Substitutions in a minibinder directed at TsaE

The target was the tRNA threonylcarbamoyladenosine biosynthesis protein TsaE: MYSQNEATLVAIGEKLGRVLQPNQVLVLSGELGAGKTTFTKGLALGLDIKQMIKSPTYTIVREYEGRLPLYHLDVYRIGDDPDSIDLDDFLYGNGVTVIEWGDLLDSSLLDDYLFIRIEKEENGRRLTFQPHGPKSERLAEEVQYD

The starting binder was an 83-residue minibinder: SRARREEVAGLARELLRDFDELAARFGGDPERILAEIERRFRPRSPYLVRVAEFHLRRPGVSSEEAYRRYYGQLKIVAALAAR

Modelled complex:
């Protein structure tokens, strides 16, 4: 899937956000500036979240609850305040979990997830959706062929 | 699988304890810490060694910051087995 600009990247995120179900896990991969935060803003729109809190310090952050709770984990930034790690919402919540820098997690740590790679190209971004597990397979089908 | 998650989590908890020891002994020398982590853990978890390499060799990051980030990631890994 290809995105020509930031607005299109948000729109793709919003499309995915509208079909997300409880306990789905998304893993976002890409270099700094590839568009992971922009895509996550799209996801929040699709979840009807009116205000998204962006944590600069990077523990599991509960966003505003919309259609479903959104839990946002930045694996790279967790070390800024490691003693503030409270994983209960991530571990036992019934919302959608988005993991940035999930490349730093062993895939065996996740049961069912949709891997989303965002890569810069000459004129925009390429998004690749790689499902792992039956819930994520159905999710990928809804996004790519809708 | 749950068994694989628990194995990785157990190794992460072991490494958390070892890292406290290594940081106390070699706290200004991340390459020496990394060499010990590789020796102790590469056969059992190439993953935990790769994550150590990522954090401990990151350019522009002080040793103290690198140690904090690696420690925090080990805590996440150890906690995920509880799911």
């Amino acid at each position: 899937m290809y995105s020509q600009n930031e607005a299109t990247l948000v729109a793709i995120g919003e499309k995915l956000g509208r079909v997300l179900q409880p306990n789905q896990v998304l893993v976002l991969s890409g270099e700094l500036g590839a568009g992971k935060t922009t895509f996550t803003k799209g996801l929040a729109l699709g979840l009807d979240i009116k205000q998204m809190i962006k944590s600069p310090t990077y523990t599991i952050v509960r966003e505003y609850e919309g259609r479903l709770p959104l839990y946002h984990l930045d694996v790279y930034r967790i070390g800024d305040d490691p003693d503030s790690i409270d994983l209960d919402d991530f571990l036992y919540g019934n919302g959608v979990t988005v993991i940035e820098w999930g490349d730093l997690l062993d895939s065996s740590l996740l049961d069912d997830y949709l891997f989303i790679r965002i890569e810069k190209e000459e004129n925009g971004r390429r998004l690749t959706f790689q499902p792992h597990g039956p819930k994520s397979e159905r999710l990928a089908e809804e996004v790519q062929y809708d | 699988s749950r068994a694989r998650r628990e194995e990785v989590a157990g190794l992460a908890r072991e490494l958390l304890r070892d890292f406290d020891e290594l940081a106390a002994r070699f706290g200004g020398d991340p390459e020496r810490i990394l060499a010990e982590i590789e020796r102790r853990f590469r056969p059992r978890s190439p993953y935990l060694v790769r994550v150590a390499e990522f954090h401990l060799r990151r350019p522009g990051v002080s040793s103290e910051e690198a140690y904090r980030r690696y420690y925090g990631q080990l805590k996440i890994v150890a906690a995920l087995a509880a799911r």

The site on the target combined hydrophobic residues (Val75, Ile78, Leu87, Phe90, Leu91, Leu104, Leu105 and Leu109) with Tyr76 and the acidic Asp80 and Asp111. The binder faced it mainly with helices 1, 3 and 4. All structures and binding outcomes here were predicted by computer, and none was measured. Each design was compared with the template, meaning the best sequence up to that point.

Design 1. With p.Arg5Leu and p.Gln73Ile, the binder was predicted to hold the target far less firmly. In helix 1, Arg5 had formed a salt bridge with target Asp111; in helix 4, Gln73 had hydrogen-bonded to the backbone of target Leu104. Neither replacement could form such bonds, but the complex was not modelled reliably and their effects could not be separated. The starting binder remained the template.

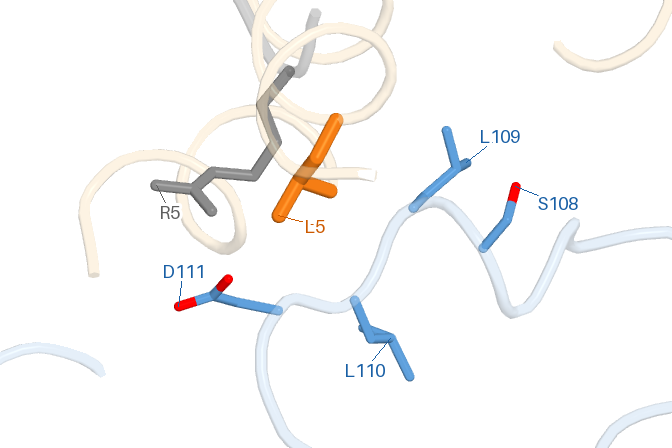
Binder p.Arg5Leu near target Ser108, Leu109 and Asp111, with the old side chain gray, the new one orange and target residues blue. The close-ups each come from a single predicted structure, whose polar contacts are dashed; the text counts only contacts that most of the models share.

Design 2. The p.Val8Leu variant showed improved predicted binding and became the template. Both side chains packed from helix 1 against target Leu109, and the longer leucine probably fitted that hydrophobic surface more closely. Elsewhere, the hydrogen bond from binder Arg69 shifted from the backbone of target Tyr76 to its side chain.

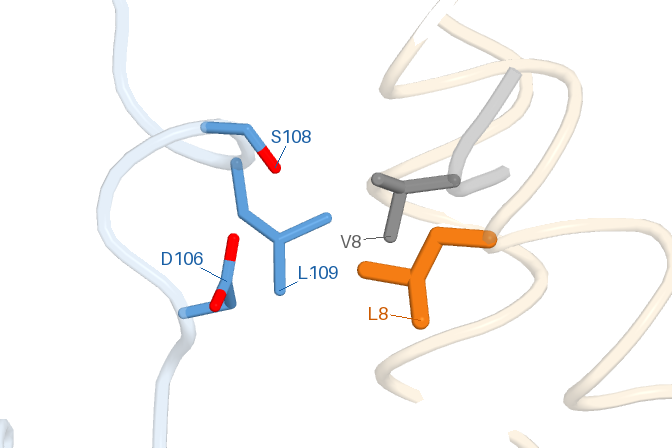
Binder p.Val8Leu near target Ser108 and Leu109.

Design 3. Toward the target, p.Arg69Tyr was computed to be unfavorable, and it was dropped. Arg69, in helix 4, had hydrogen-bonded to target Tyr76 and formed a salt bridge with target Asp80. Tyrosine only packed against Tyr76, which also lost contacts with binder Phe54, His55 and Arg58. The arginine's charge therefore seemed useful despite the nearby target Arg77.

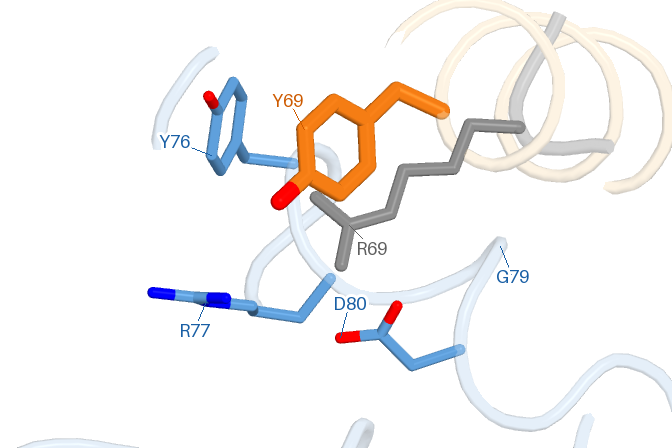
Binder p.Arg69Tyr near target Tyr76, Arg77 and Asp80.

Design 4. Our model estimated that p.Tyr47Trp diminished binding, so the template was unchanged. Tyr47, in helix 3, had lain against target Leu104, Leu105 and Asp106 and hydrogen-bonded to the backbones of Leu104 and Asp106. The variant could not be placed with confidence, but tryptophan's greater bulk and lack of a hydroxyl may have spoiled this fit.

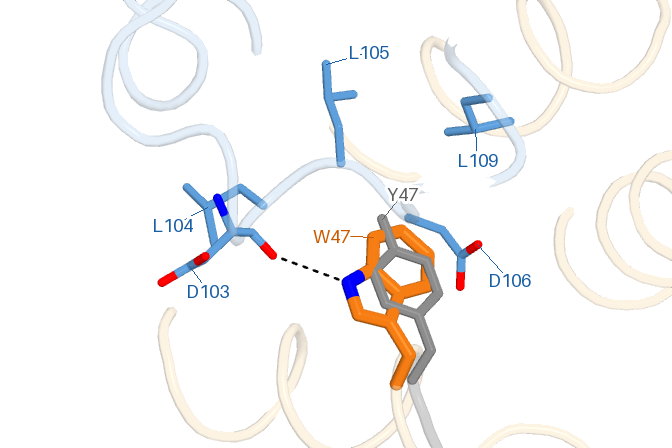
Binder p.Tyr47Trp near target Leu104, Leu105 and Asp106.

Design 5. With p.Arg69Tyr and p.Leu80Phe, the binder was expected to hold the target much less firmly, and neither was kept. No dependable binding geometry emerged. Binder Leu80, in helix 4, had nestled among target Leu87, Leu105 and Leu109. The loss exceeded that from p.Arg69Tyr alone, suggesting that phenylalanine added a penalty, perhaps by crowding these leucines.

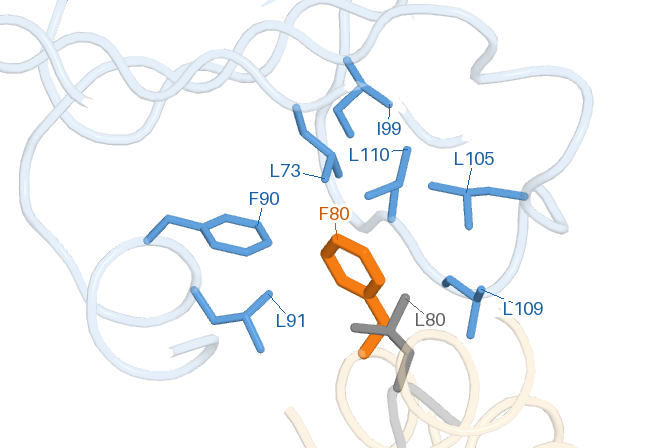
Binder p.Leu80Phe near target Phe90, Leu105 and Leu109.

Design 6. The variant with p.Arg58Ser and p.Ala81Asp showed greatly reduced predicted binding and was discarded. Arg58, in a binder loop, had packed against and hydrogen-bonded to target Tyr76, while Ala81, in helix 4, only grazed target Leu109. Serine may have been too short, or aspartate unwelcome beside a leucine; the modelled complex was too uncertain to tell.

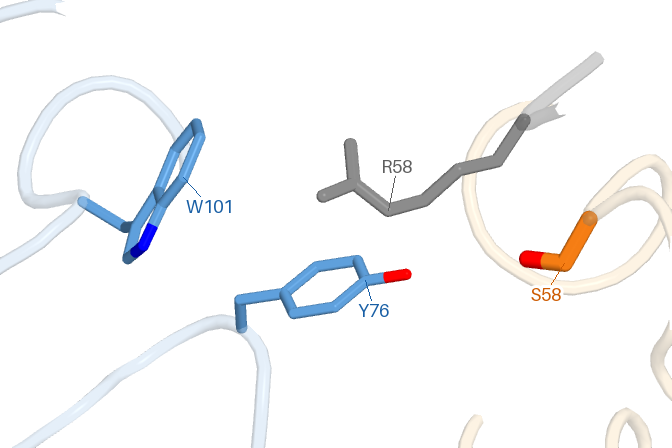
Binder p.Arg58Ser near target Tyr76 and Trp101.

Design 7. Together, p.His55Phe and p.Gln73Phe were predicted to be favorable, and both entered the template. In helix 3, His55 had touched only target Tyr76, whereas Phe55 also reached target Leu104. Phe73 gave up glutamine's backbone hydrogen bond but extended its packing from Leu104 to target Val75 and Leu105. The added hydrophobic burial apparently outweighed the loss of that bond and of the salt bridge from binder Arg69, although this design could not apportion the gain.

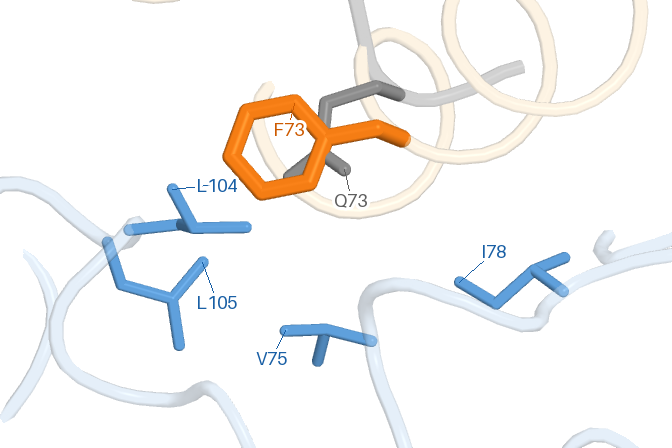
Binder p.Gln73Phe near target Val75, Leu104 and Leu105.

Design 8. Our model estimated that p.Arg5Lys boosted binding, and it was carried forward. Arg5 had bonded to the backbone of target Ser108 and paired with target Asp111; lysine kept the positive charge but simply packed against Ser108. These local contacts did not explain the gain. Across the interface, however, binder Arg69 recovered its salt bridge with target Asp80, which may have contributed.

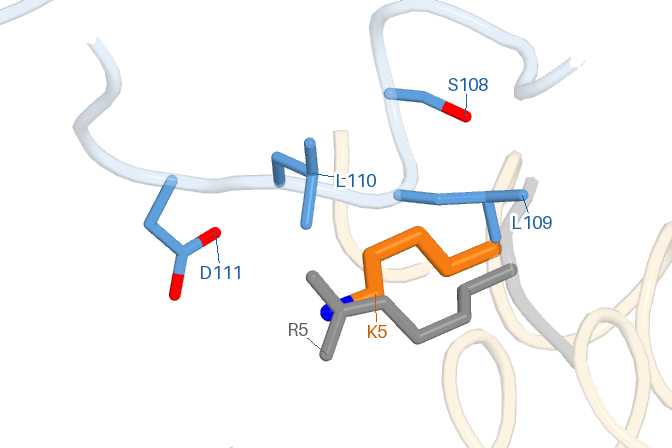
Binder p.Arg5Lys near target Ser108 and Asp111.

Design 9. With p.Ile76Val and p.Arg83Ala, the binder was predicted to hold the target more firmly, and this design became the template. In helix 4, the smaller valine preserved isoleucine's contacts with target Ile78 and Leu87. At the binder's C-terminus, arginine had only brushed target Asp88 and Tyr92, whereas alanine rested on target Leu91. A small nonpolar residue may have suited that surface, but neither substitution was tested alone.

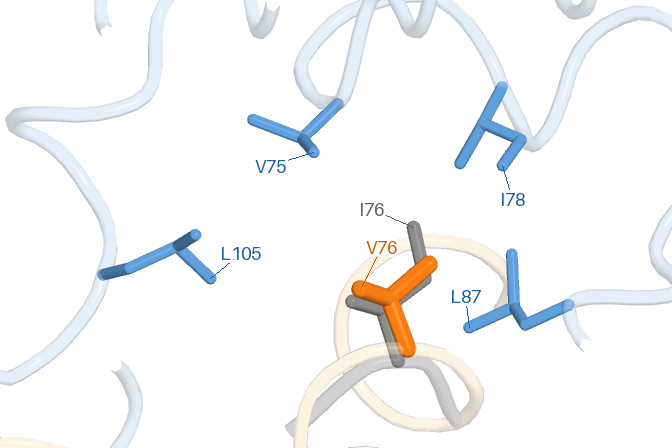
Binder p.Ile76Val near target Ile78 and Leu87.

Design 10. The p.Phe55Leu variant showed sharply reduced predicted binding and was not retained. Leucine still touched target Tyr76 but no longer reached target Leu104, and the neighboring binder Phe54 lost its contact with Tyr76. Hydrophobicity alone thus appeared insufficient at position 55, where a broad, flat ring could span both target residues.

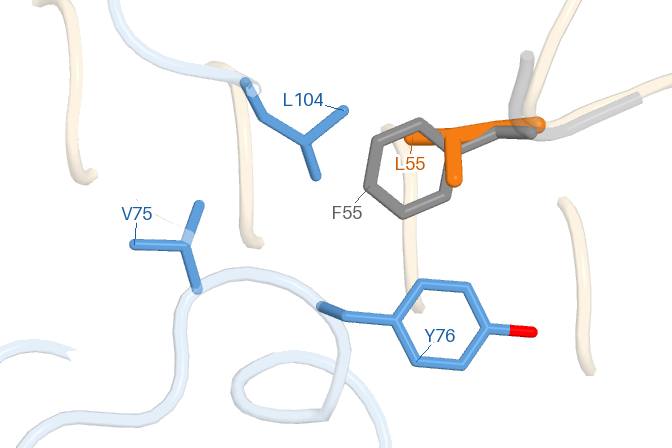
Binder p.Phe55Leu near target Tyr76 and Leu104.

Design 11. The computed effect of p.Lys5Leu was strongly unfavorable, and lysine stayed. Lys5 had packed against target Ser108, and the leucine variant yielded no trustworthy arrangement of the two proteins. As in design 1, a positive charge had been removed near target Asp111, suggesting that charge mattered here even without a direct salt bridge.

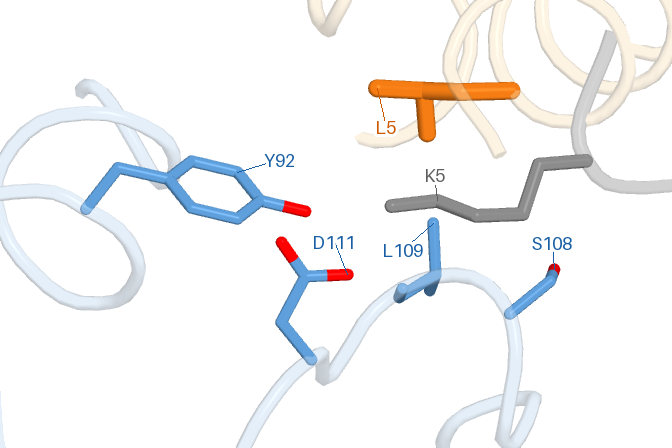
Binder p.Lys5Leu near target Ser108, Leu109 and Asp111.

Design 12. Our model estimated that p.Arg69Met greatly diminished binding, so the template was kept. Methionine packed against target Arg77 in place of arginine's contacts with target Tyr76 and Asp80, and binder Phe55 lost touch with target Leu104. A long, flexible side chain apparently could not compensate for the missing hydrogen bond and salt bridge.

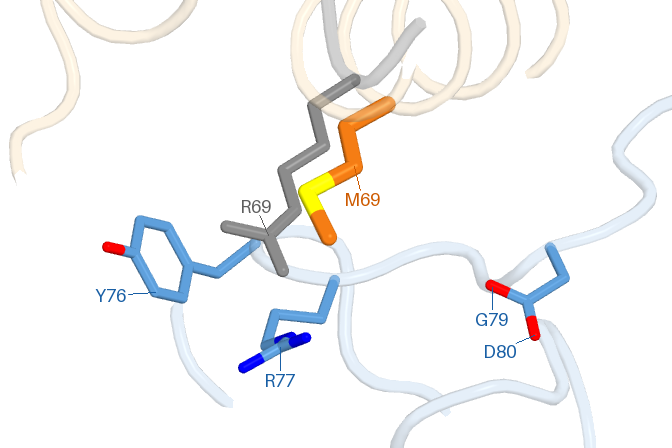
Binder p.Arg69Met near target Tyr76, Arg77 and Asp80.

Design 13. With p.Leu8Val and p.Phe55His, both returns to starting residues, the binder was expected to hold the target far less firmly. Val8 still met target Leu109, but His55 kept only target Tyr76 and lost target Leu104. A new salt bridge from binder Lys5 to target Asp111 did not offset the loss. The result agreed with designs 2 and 10 without isolating either substitution, and both were dropped.

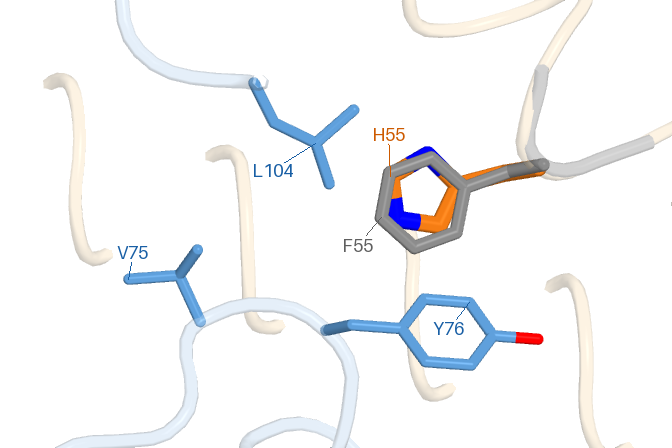
Binder p.Phe55His near target Tyr76 and Leu104.

Design 14. The p.Ala83Leu variant showed essentially unchanged predicted binding, and alanine was retained. Leucine kept the contact with target Leu91 and added target Tyr92, while binder Leu80 lost its contact with target Phe90. These changes may have cancelled, or this terminal position may have been indifferent to extra bulk.

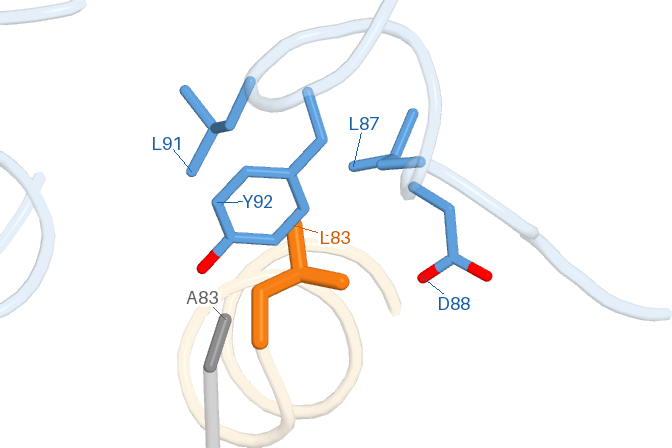
Binder p.Ala83Leu near target Leu91 and Tyr92.

Design 15. For binding to the target, p.Arg69Thr was predicted to be highly unfavorable, and it was set aside. The short threonine packed against target Ile78 and made none of arginine's contacts with target Tyr76 or Asp80. Binder Phe55 also lost Tyr76. As with tyrosine and methionine, the result pointed to a need for both reach and charge at position 69.

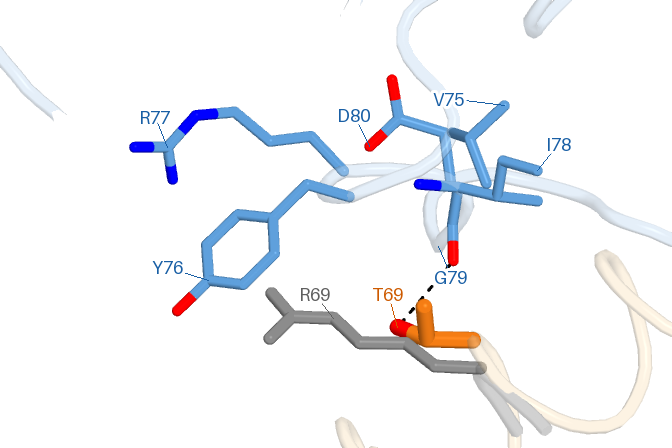
Binder p.Arg69Thr near target Tyr76, Ile78 and Asp80.

Design 16. Our model estimated that p.Lys5Tyr markedly diminished binding, leaving the template as it was. Tyrosine packed against target Ser108, as lysine had, and added a hydrogen bond to its backbone, so local contacts did not account for the decline. Possible causes were the missing charge and distant losses: binder Arg69 parted from target Asp80, and binder Phe73 from target Leu105.

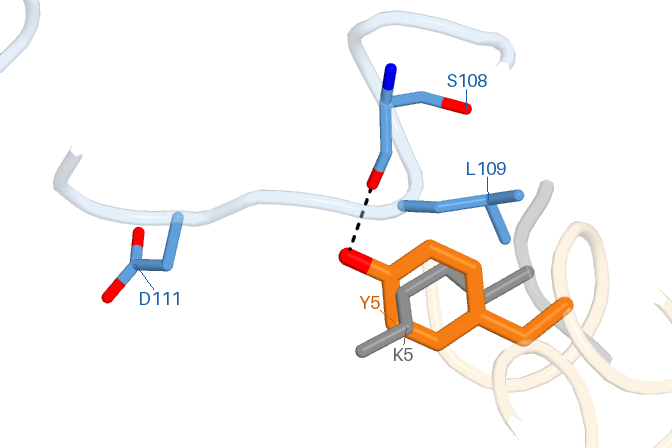
Binder p.Lys5Tyr near target Ser108 and Asp111.

Design 17. With p.Phe55Arg, the binder was predicted to hold the target much less firmly, and phenylalanine was kept. Arginine hydrogen-bonded to the backbones of target Val75 and Tyr76 but abandoned the packing against Tyr76 and target Leu104. Binder Arg69 also lost its hold on Tyr76. Polar bonds seemed a poor exchange for aromatic packing here.

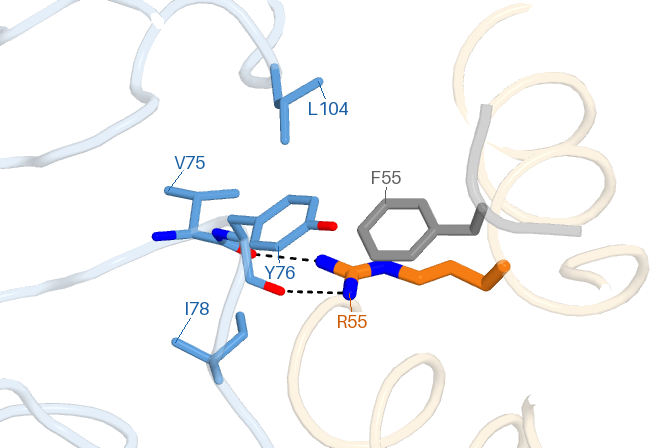
Binder p.Phe55Arg near target Val75, Tyr76 and Leu104.

Design 9 was the best overall, carrying p.Arg5Lys, p.Val8Leu, p.His55Phe, p.Gln73Phe, p.Ile76Val and p.Arg83Ala. Its predicted binding was far better than that of the starting binder, and its interface was modelled with confidence.

Its sequence was: SRARKEELAGLARELLRDFDELAARFGGDPERILAEIERRFRPRSPYLVRVAEFFLRRPGVSSEEAYRRYYGFLKVVAALAAA

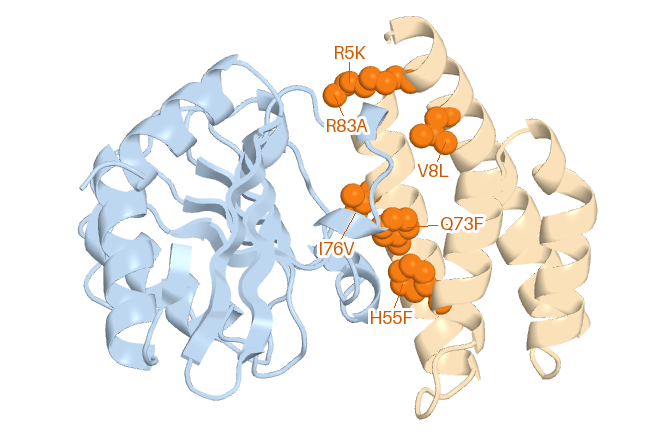
The final complex, with the target pale blue, the binder pale orange and side chains that differ from the start as orange spheres.

Overall, the predictions favored a hydrophobic interface flanked by positive charges. On the binder, they favored Phe55 spanning target Tyr76 and Leu104, Tyr47 bonding to the backbones of target Leu104 and Asp106, and Leu8 against target Leu109. Binder Phe54, Phe73, Val76, Val77 and Leu80 completed the nonpolar face, although Phe73 and Val76 were introduced only alongside other substitutions, and Phe54 and Val77 were never varied. At the edges, the predictions favored binder Arg69, engaging target Tyr76 and Asp80, and lysine over arginine at position 5, beside target Ser108. Position 83 accepted alanine or leucine against target Leu91. The changes to avoid, by these predictions, were neutral residues at binder positions 5 and 69, replacement of Phe55, and larger side chains at position 47 and probably 80, even when the new residue added a hydrogen bond.